# Antibody substitutions against a CENP-V/GFA domain-containing protein

The target was a CENP-V/GFA domain-containing protein from Gammaproteobacteria.

Target sequence: MHKGSCLCGRVRYEYSGGIDEVSMCHCKQCQKAQGSAFVAVAPILSEGFHITEGACYLKEYRASPNKSRVFCAECGSPLCSARDDRPEVKRLRLGTLGYPRAAK

Starting antibody Fv, numbered sequentially along each chain: VH: QVQLQQSRAELARPGASVKMSCKASGYTFTSNSMQWVKQRPGQALEWIGYIVPSSGVTKNNQKFKDKATLTADKSSSTAYMQLSSLTSDDSAVYYCARGLYYFNYWGQGTTLTVSS VL: DIVLTQSPAILSVTPGDSVSLSCRASQSIYTSLHWYQQRSHESPRLLITYVDELQSGIPSRFSGNGSGTDFTLNINSVETEDFGMYFCQQRVKSPVTFGGGTKLEIK

Here is the predicted structure of the unmutated complex.
């Protein structure tokens, strides 16, 4: 069981499937969405991914009619992207794994 | 190279249980899901279920819910499938396969024969 | 369960012929359809993912097309090594299902 969250911790998720292949995406959309030169992503099984807290803070950006990017509306952390024509796949932003470091 | 080495053929009597193995090499065992598939002679493939070796989480085809139990041993990089309450319908070749959406590496298969 | 129906069940051809194998899904699986080859006494071999993405090491005479519910595997100029069983597979909706297969055999 993998657990993760957005930066502010309001959105939390669990994932109970495999993470088979990690890639570093350098496409312009990923760079703009993350504010980074690349993004560590992995395809995950949609059926094993569940938002456990803070679903009301999720916001979707339609990058194209067929593609969505989901992020926390409060802190801006991107969580995953998906294609409507591949509903079994979510592309998880691996930087969301784990919870934010607790303040001292 | 990725390799899935399955245990040798099994001969069993009705009502017994068998446990077969699938030893993985050439990749990090805990980084990928392991699938199990049944094939009776001359017939189509039937999906049994998968295990996530890192967590031990499993999901079975409902058809095999009470038939197949999937486990994994991280220290030996080995996945296991136990079949219980054997009948002649369980006579088949059983494959382990690596992958999530599609199965890109397959074991050589383990033949199970259930006869009185 | 999503049923994958393959036709024909048996396809008899002469080496050099070009053939098309059909896979039909009981509901839309979009483009998430994968193809396997299984030669006699061998384990399955992945040929194509997502309709038309040819796997490494698979000859270019293999190709695929389709979307939604209707899918086709094409073999241009069949070679003797191509005889065997062909299966389609989906995982859009659990459980994973396979088609009943098409046997490609020598005429």
């Amino acid at each position: 069981m993998h657990k993760g969250s957005c930066l502010c911790g309001r959105v939390r998720y669990e994932y109970s499937g495999g993470i088979d292949e990690v890639s570093m995406c350098h496409c312009k959309q990923c760079q703009k969405a993350q504010g980074s030169a690349f993004v560590a992503v992995a395809p995950i099984l949609s059926e094993g991914f569940h938002i456990t807290e803070g679903a009301c803070y999720l916001k979707e950006y339609r990058a194209s009619p067929n593609k969505s990017r989901v992020f926390c509306a409060e802190c801006g952390s991107p969580l995953c992207s998906a294609r409507d024509d591949r509903p079994e796949v979510k592309r998880l932003r691996l930087g969301t794994l784990g919870y934010p470091r607790a303040a001292k | 190279q990725v390799q899935l080495q399955q245990s040798r053929a099994e001969l069993a009597r009705p009502g017994a249980s068998v446990k077969m193995s699938c030893k993985a090499s050439g990749y990090t065992f805990t980084s990928n899901s392991m699938q199990w598939v049944k094939q009776r002679p001359g017939q189509a493939l039937e999906w049994i279920g998968y295990i996530v070796p890192s967590s031990g989480v499993t999901k079975n085809n409902q058809k095999f819910k009470d038939k197949a139990t999937l486990t994994a041993d991280k220290s030996s990089s080995t996945a296991y499938m136990q079949l219980s309450s054997l009948t002649s319908d369980d006579s088949a070749v059983y494959y382990c396969a690596r992958g999530l959406y599609y199965f890109n590496y397959w074991g050589q298969g383990t033949t199970l024969t259930v006869s009185s | 369960d999503i049923v994958l129906t393959q036709s024909p069940a048996i396809l008899s051809v002469t080496p050099g012929d070009s053939v098309s194998l059909s896979c039909r899904a009981s509901q839309s699986i979009y483009t998430s359809l994968h193809w396997y080859q299984q030669r006699s006494h061998e384990s399955p071999r992945l040929l194509i993912t997502y309709v038309d993405e040819l796997q490494s090491g698979i000859p270019s005479r293999f190709s695929g097309n389709g979307s939604g519910t209707d899918f086709t595997l094409n073999i241009n100029s069949v070679e003797t090594e191509d005889f065997g069983m062909y299966f389609c597979q989906q995982r859009v909706k659990s459980p994973v299902t396979f088609g009943g297969g098409t046997k490609l055999e020598i005429k």

All structures and outcomes here came from computational predictions of the binding interface, not from measurements.

## 1. Light-chain E53L

Light-chain Glu53, in CDR-L2, formed a salt bridge with target Arg86. E53L had a large predicted cost for complex formation relative to the parent sequence, meaning the best design so far.

The candidate could not be placed reliably on the target and was dropped. Leucine has no charge to pair with arginine, so the salt bridge was probably important.

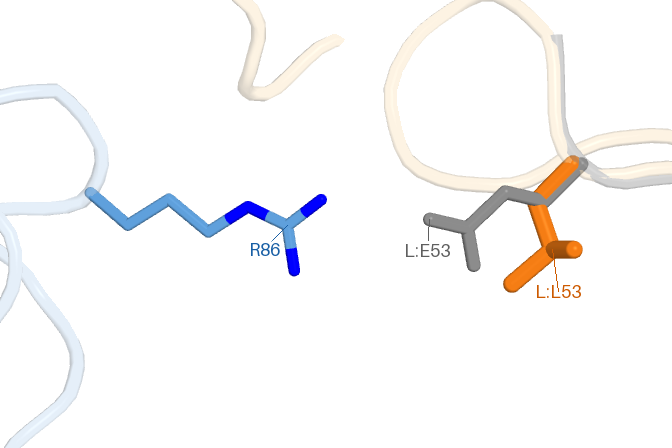
Light-chain E53L overlaid on the parent's pose near target Arg86, with the old side chain gray, the new one orange and target residues blue. These views use one predicted model apiece and draw its polar contacts as dashes; some don't hold up in repeat predictions, and the text doesn't count them.

## 2. Heavy-chain S33L

Heavy-chain Ser33, in CDR-H1, hydrogen-bonded through its backbone to target Asp20. S33L was predicted to bind about as well as the parent sequence, which was retained.

Leucine rested against target Gly17 instead. Heavy-chain Tyr50 gained a hydrogen bond to target Glu47, while heavy-chain Val52 lost contact with target Gly18. These changes seem to have canceled out.

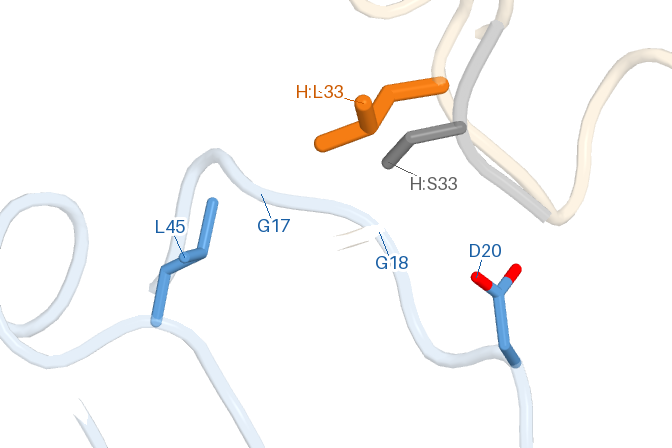
Heavy-chain S33L with target Gly17, Gly18, Asp20 and Leu45.

## 3. Light-chain R91M

Light-chain Arg91, in CDR-L3, only grazed target Leu45 and Glu88. The computed outcome of R91M was strongly negative for binding, and the candidate was discarded.

No dependable binding geometry emerged. Such faint contacts hardly explain the loss, although the positive charge may have suited this acidic part of the target.

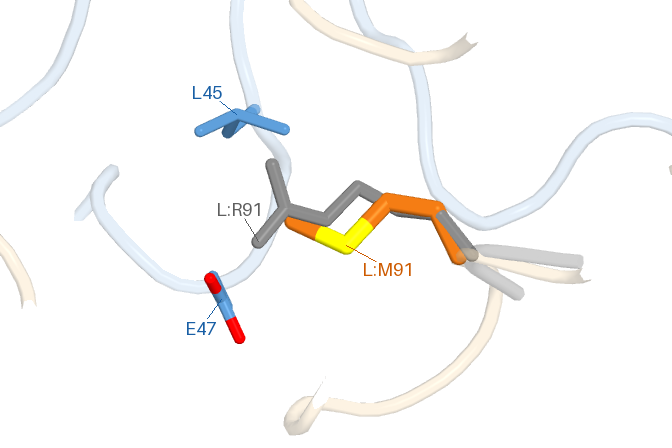
Light-chain R91M with target Leu45 and Glu47.

## 4. Heavy-chain Y101F

Heavy-chain Tyr101, in CDR-H3, lay against target Pro43, Leu45, Glu88 and Val89 and hydrogen-bonded to the backbone of target Ile44. With Y101F, predicted binding improved, and this candidate became the parent sequence.

Phenylalanine kept the packing and replaced the hydrogen bond with close contact to Ile44. Heavy-chain Ser33 also gained a hydrogen bond to the backbone of target Gly17. On this largely nonpolar patch, burying a hydroxyl may have cost more than its hydrogen bond repaid.

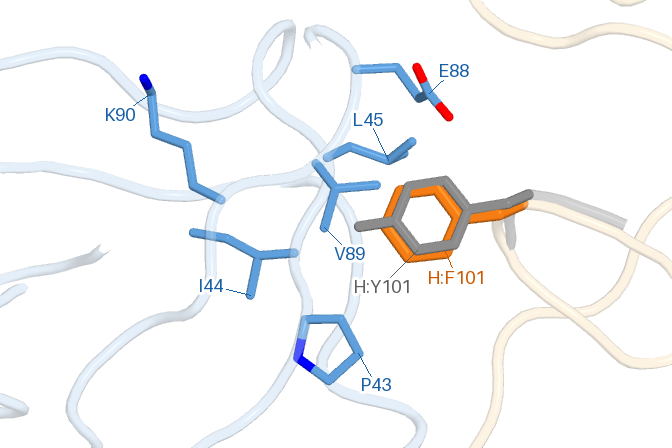
Heavy-chain Y101F with target Pro43, Ile44, Leu45, Glu88 and Val89.

## 5. Heavy-chain G99Y

Heavy-chain Gly99, in CDR-H3, made marginal contact with target Asp20. For complex formation, G99Y brought a large predicted loss and was not kept.

The candidate's position on the target was uncertain. Glycine takes little room and permits unusual backbone angles, so tyrosine may have crowded the interface or reshaped the loop.

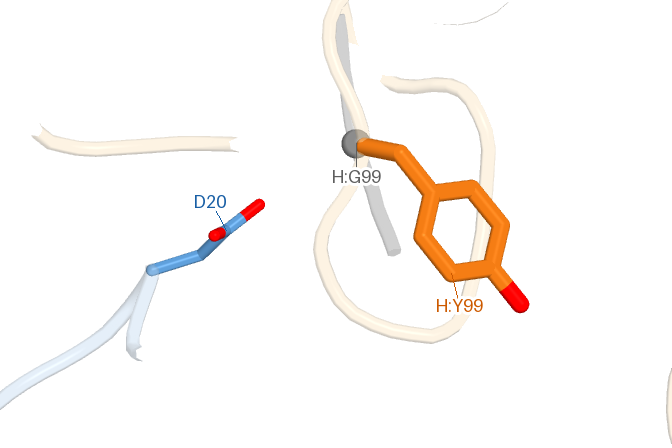
Heavy-chain G99Y overlaid on the parent's pose near target Asp20.

## 6. Light-chain V51A

Light-chain Val51, in CDR-L2, had no persistent contact with the target. V51A and the parent sequence were expected to bind about equally well, so valine stayed.

Alanine did not engage the target either, which probably explains the tolerance. Elsewhere, heavy-chain Ser31 gained a backbone-to-backbone hydrogen bond with target Ile19, while heavy-chain Ser33 lost its bond to target Gly17.

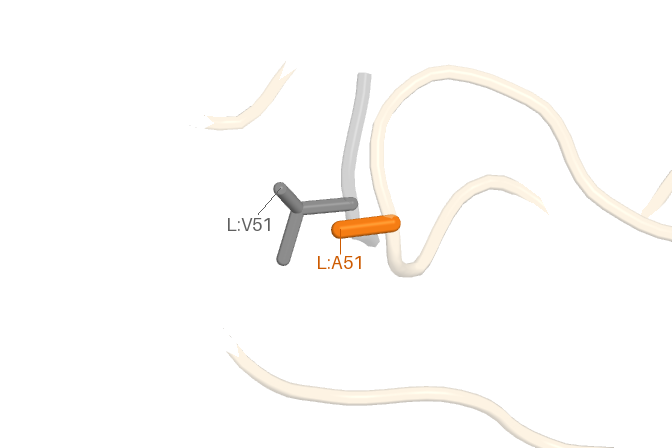
Light-chain V51A, with no target residue close enough to draw.

## 7. Light-chain Y50E

Light-chain Tyr50, in CDR-L2, rested against target Arg86. Against the parent sequence, Y50E was computed to be highly unfavorable and was set aside.

No trustworthy arrangement of the complex was found. Although glutamate can pair with arginine, it lacks the ring's broad surface and may have been repelled by nearby target Glu88.

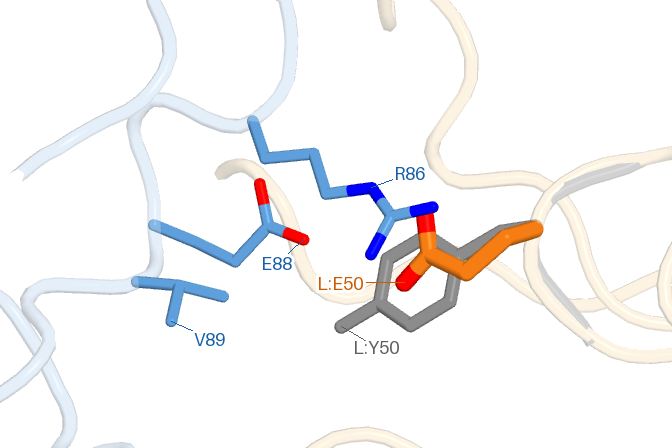
Light-chain Y50E overlaid on the parent's pose near target Arg86, Glu88 and Val89.

## 8. Heavy-chain S31V

Heavy-chain Ser31, in CDR-H1, brushed target Ile19 and Asp20. With S31V, modelled binding strengthened, and the parent sequence now carried heavy-chain S31V/Y101F.

Val31 formed a backbone-to-backbone hydrogen bond with target Ile19. Heavy-chain Asn32 and the backbone of heavy-chain Leu100 bonded to target Asp20, and Leu100 reached target Gly18, although heavy-chain Ser33 lost its bond to target Gly17. Branched valine may have steadied the loop. The Ile19 bond had also appeared in candidate 6 without benefit, so it was probably not the whole explanation.

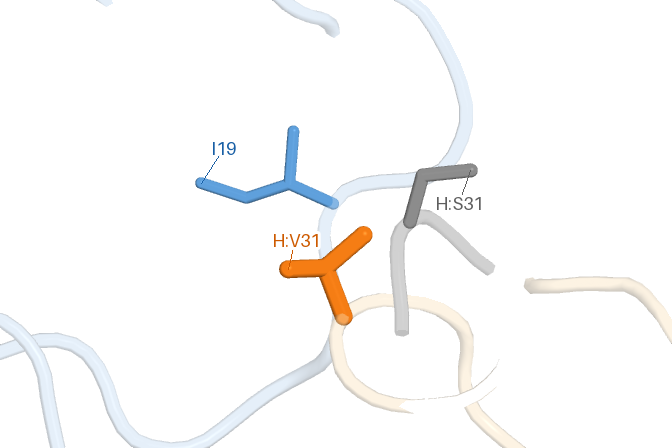
Heavy-chain S31V with target Ile19.

## 9. Light-chain S32Y

Light-chain Ser32, in CDR-L1, hydrogen-bonded to target Glu88. The predicted consequence of S32Y was a steep loss in complex formation, leaving the parent sequence unchanged.

How this candidate would sit on the target was unresolved. Tyrosine also has a hydroxyl, but holds it much farther out, on a ring that probably did not fit.

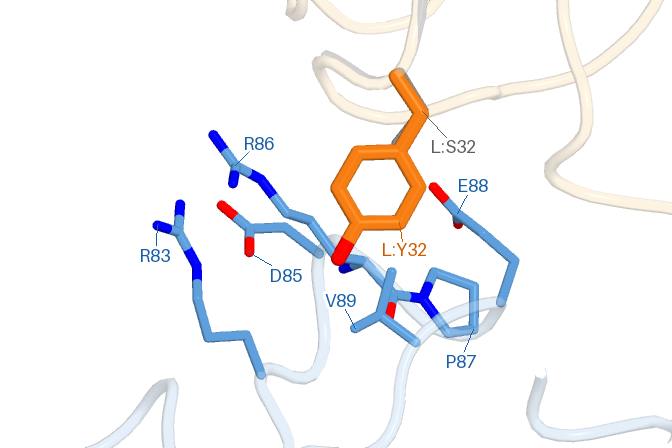
Light-chain S32Y overlaid on the parent's pose near the target segment from Asp85 to Val89.

## 10. Heavy-chain F101P

Heavy-chain Phe101 covered target Pro43, Ile44, Leu45, Glu88 and Val89. F101P was predicted to bind worse than the parent sequence and was rejected.

Proline reached only Val89. New hydrogen bonds joined heavy-chain Ser33 to target Asp20, heavy-chain Asn104 to target Glu21, and light-chain Thr31 to the backbone of target Asp85, while heavy-chain Asn32 lost its bond to Asp20. The polar gains apparently could not replace the aromatic packing.

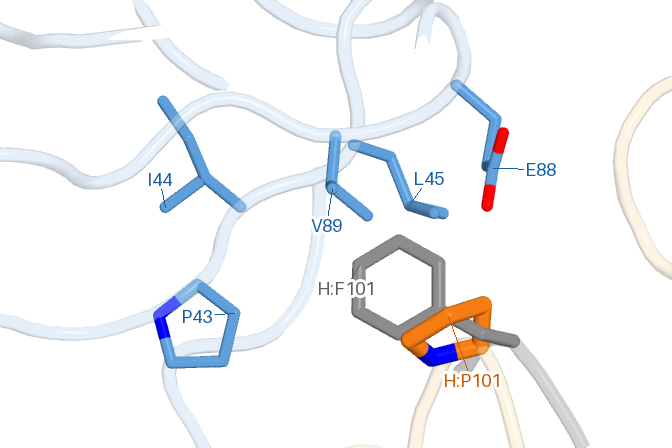
Heavy-chain F101P with target Pro43, Ile44, Leu45, Glu88 and Val89.

## 11. Heavy-chain S33N

By now, heavy-chain Ser33 only skimmed target Gly18 and Asp20. The computed outcome of S33N was positive for binding, and it joined the parent sequence.

Asparagine hydrogen-bonded to the backbone of target Gly18. Heavy-chain Val31 gained contact with target Asp20, and heavy-chain Tyr50 shifted from target Leu45 to bond with target Glu47. Heavy-chain Val52 lost contact with Gly18, and heavy-chain Leu100 lost its bond to Asp20. An amide plausibly suited the exposed glycine backbone, being longer than serine and, unlike leucine, polar.

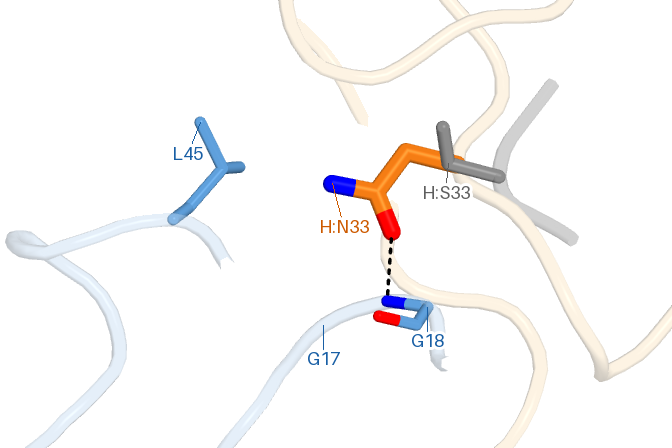
Heavy-chain S33N with target Gly17, Gly18 and Leu45.

## 12. Heavy-chain R98N

Heavy-chain Arg98, at the base of CDR-H3, had only slight contact with target Asp20. With R98N, predicted binding weakened sharply, so arginine was retained.

Asparagine made no lasting target contact. Heavy-chain Asn32 settled against Asp20, but heavy-chain Val31, Tyr50 and Val52 lost packing with target Asp20, Glu47 and Ser16, respectively. These shifts explain the size of the loss poorly. Arginine may have supported the loop or complemented the target's negative charge.

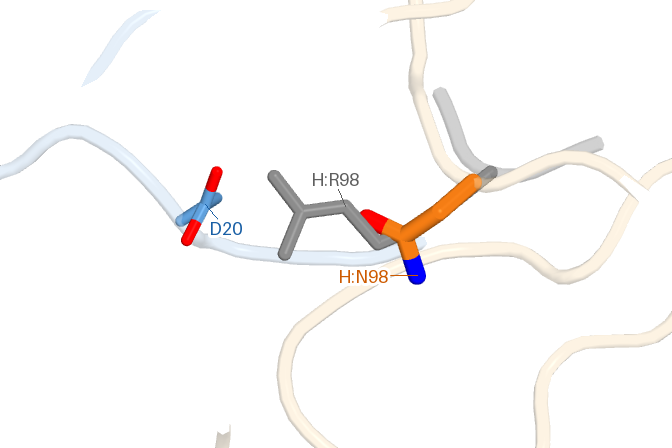
Heavy-chain R98N with target Asp20.

## 13. Heavy-chain F101Y

F101Y returned a hydroxyl to heavy-chain Phe101, which lay across target Pro43 to Leu45, Glu88 and Val89. The modelled result was a loss for complex formation, and phenylalanine stayed.

Tyrosine regained its hydrogen bond to the backbone of target Ile44 but lost contact with Pro43. Among other shifts, heavy-chain Asn32 lost its bond to target Asp20. As in candidate 4, the patch appeared to prefer a plain ring.

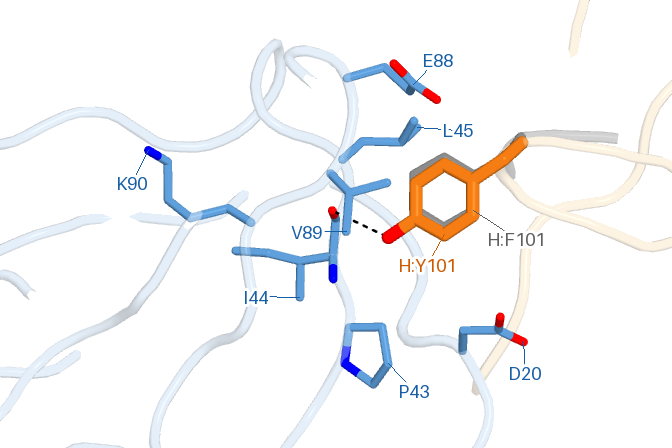
Heavy-chain F101Y with target Asp20, Pro43, Ile44, Leu45, Glu88 and Val89.

## 14. Heavy-chain F101D

F101D put a carboxylate where heavy-chain Phe101 met target Pro43 to Leu45, Glu88 and Val89. This candidate was expected to bind less well than the parent sequence and was not adopted.

Aspartate kept packing only with Val89 and sat near the like charges of target Asp20 and Glu88. Lost nonpolar contact and repulsion probably outweighed a new salt bridge between heavy-chain Arg98 and target Glu21.

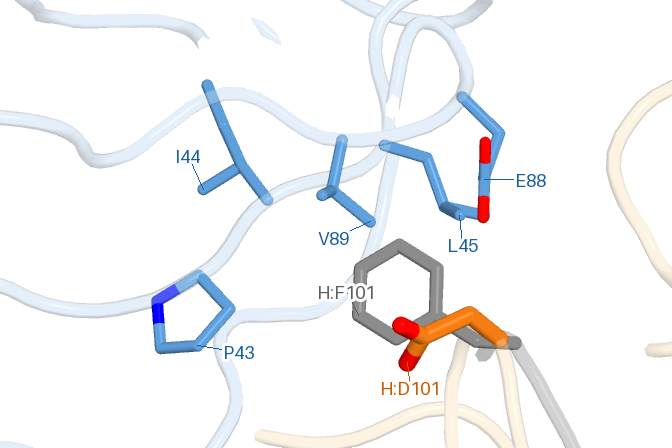
Heavy-chain F101D with target Pro43, Ile44, Leu45, Glu88 and Val89.

## 15. Light-chain V92A

Light-chain Val92, in CDR-L3, lightly touched target Pro87 and Glu88. The computed effect of V92A on binding was essentially flat, and the parent sequence stood.

Alanine made the same faint contacts, suggesting that valine's extra bulk contributed little. Light-chain Arg91 traded a salt bridge with target Glu47 for packing against target Glu88, which also gained a hydrogen bond from light-chain Tyr50.

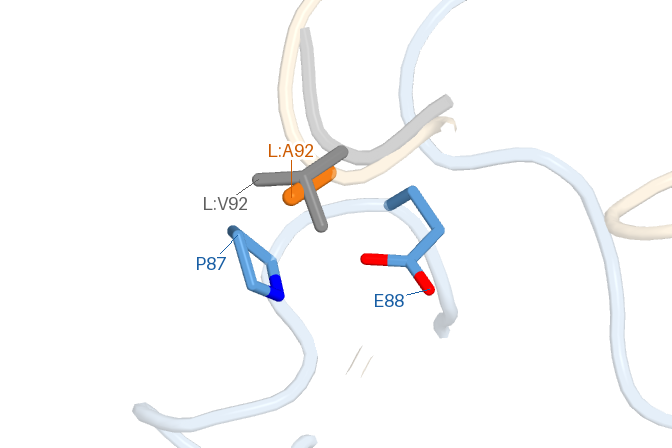
Light-chain V92A with target Pro87 and Glu88.

## The best design

Candidate 11, carrying heavy-chain S31V/S33N/Y101F, was the best overall. It was predicted to bind far better than the starting antibody, with a confidently modelled interface.

Final sequence: VH: QVQLQQSRAELARPGASVKMSCKASGYTFTVNNMQWVKQRPGQALEWIGYIVPSSGVTKNNQKFKDKATLTADKSSSTAYMQLSSLTSDDSAVYYCARGLFYFNYWGQGTTLTVSS VL: DIVLTQSPAILSVTPGDSVSLSCRASQSIYTSLHWYQQRSHESPRLLITYVDELQSGIPSRFSGNGSGTDFTLNINSVETEDFGMYFCQQRVKSPVTFGGGTKLEIK

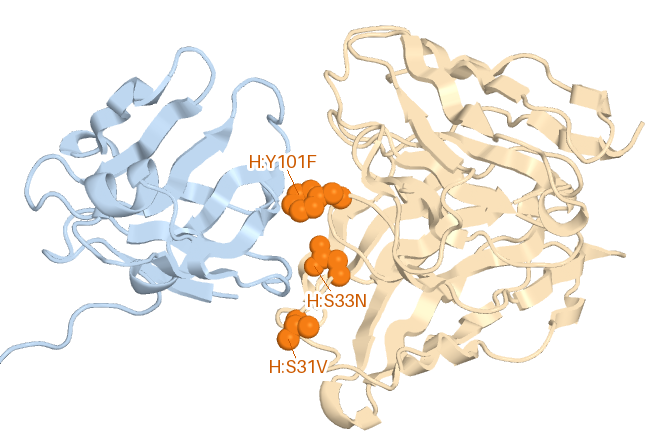
The whole final complex, with the target pale blue, the antibody pale orange and side chains that differ from the start as orange spheres.

## What the target wants from a binder

The predictions favored a nonpolar aromatic ring at heavy-chain position 101, covering target Pro43 to Leu45, Glu88 and Val89. Phenylalanine outperformed tyrosine, and proline and aspartate also fell short of it.

Along the target loop from Ser16 to Asp20, they favored heavy-chain Val31 and Asn33, which hydrogen-bonded to the target backbone, while heavy-chain Asn32 bonded to Asp20. At target Arg86, they favored an acid at light-chain position 53 and an aromatic ring at light-chain position 50. Target Glu88 suited a small hydrogen-bond donor at light-chain position 32. Target Glu47 paired with light-chain Arg91 and heavy-chain Lys59 and Tyr50, though the last two were never varied.

The predictions argued against bulky rings at heavy-chain position 99 or light-chain position 32, and against new acids near target Glu88. They also disfavored removing heavy-chain Arg98 or light-chain Arg91, even when these arginines scarcely touched the target.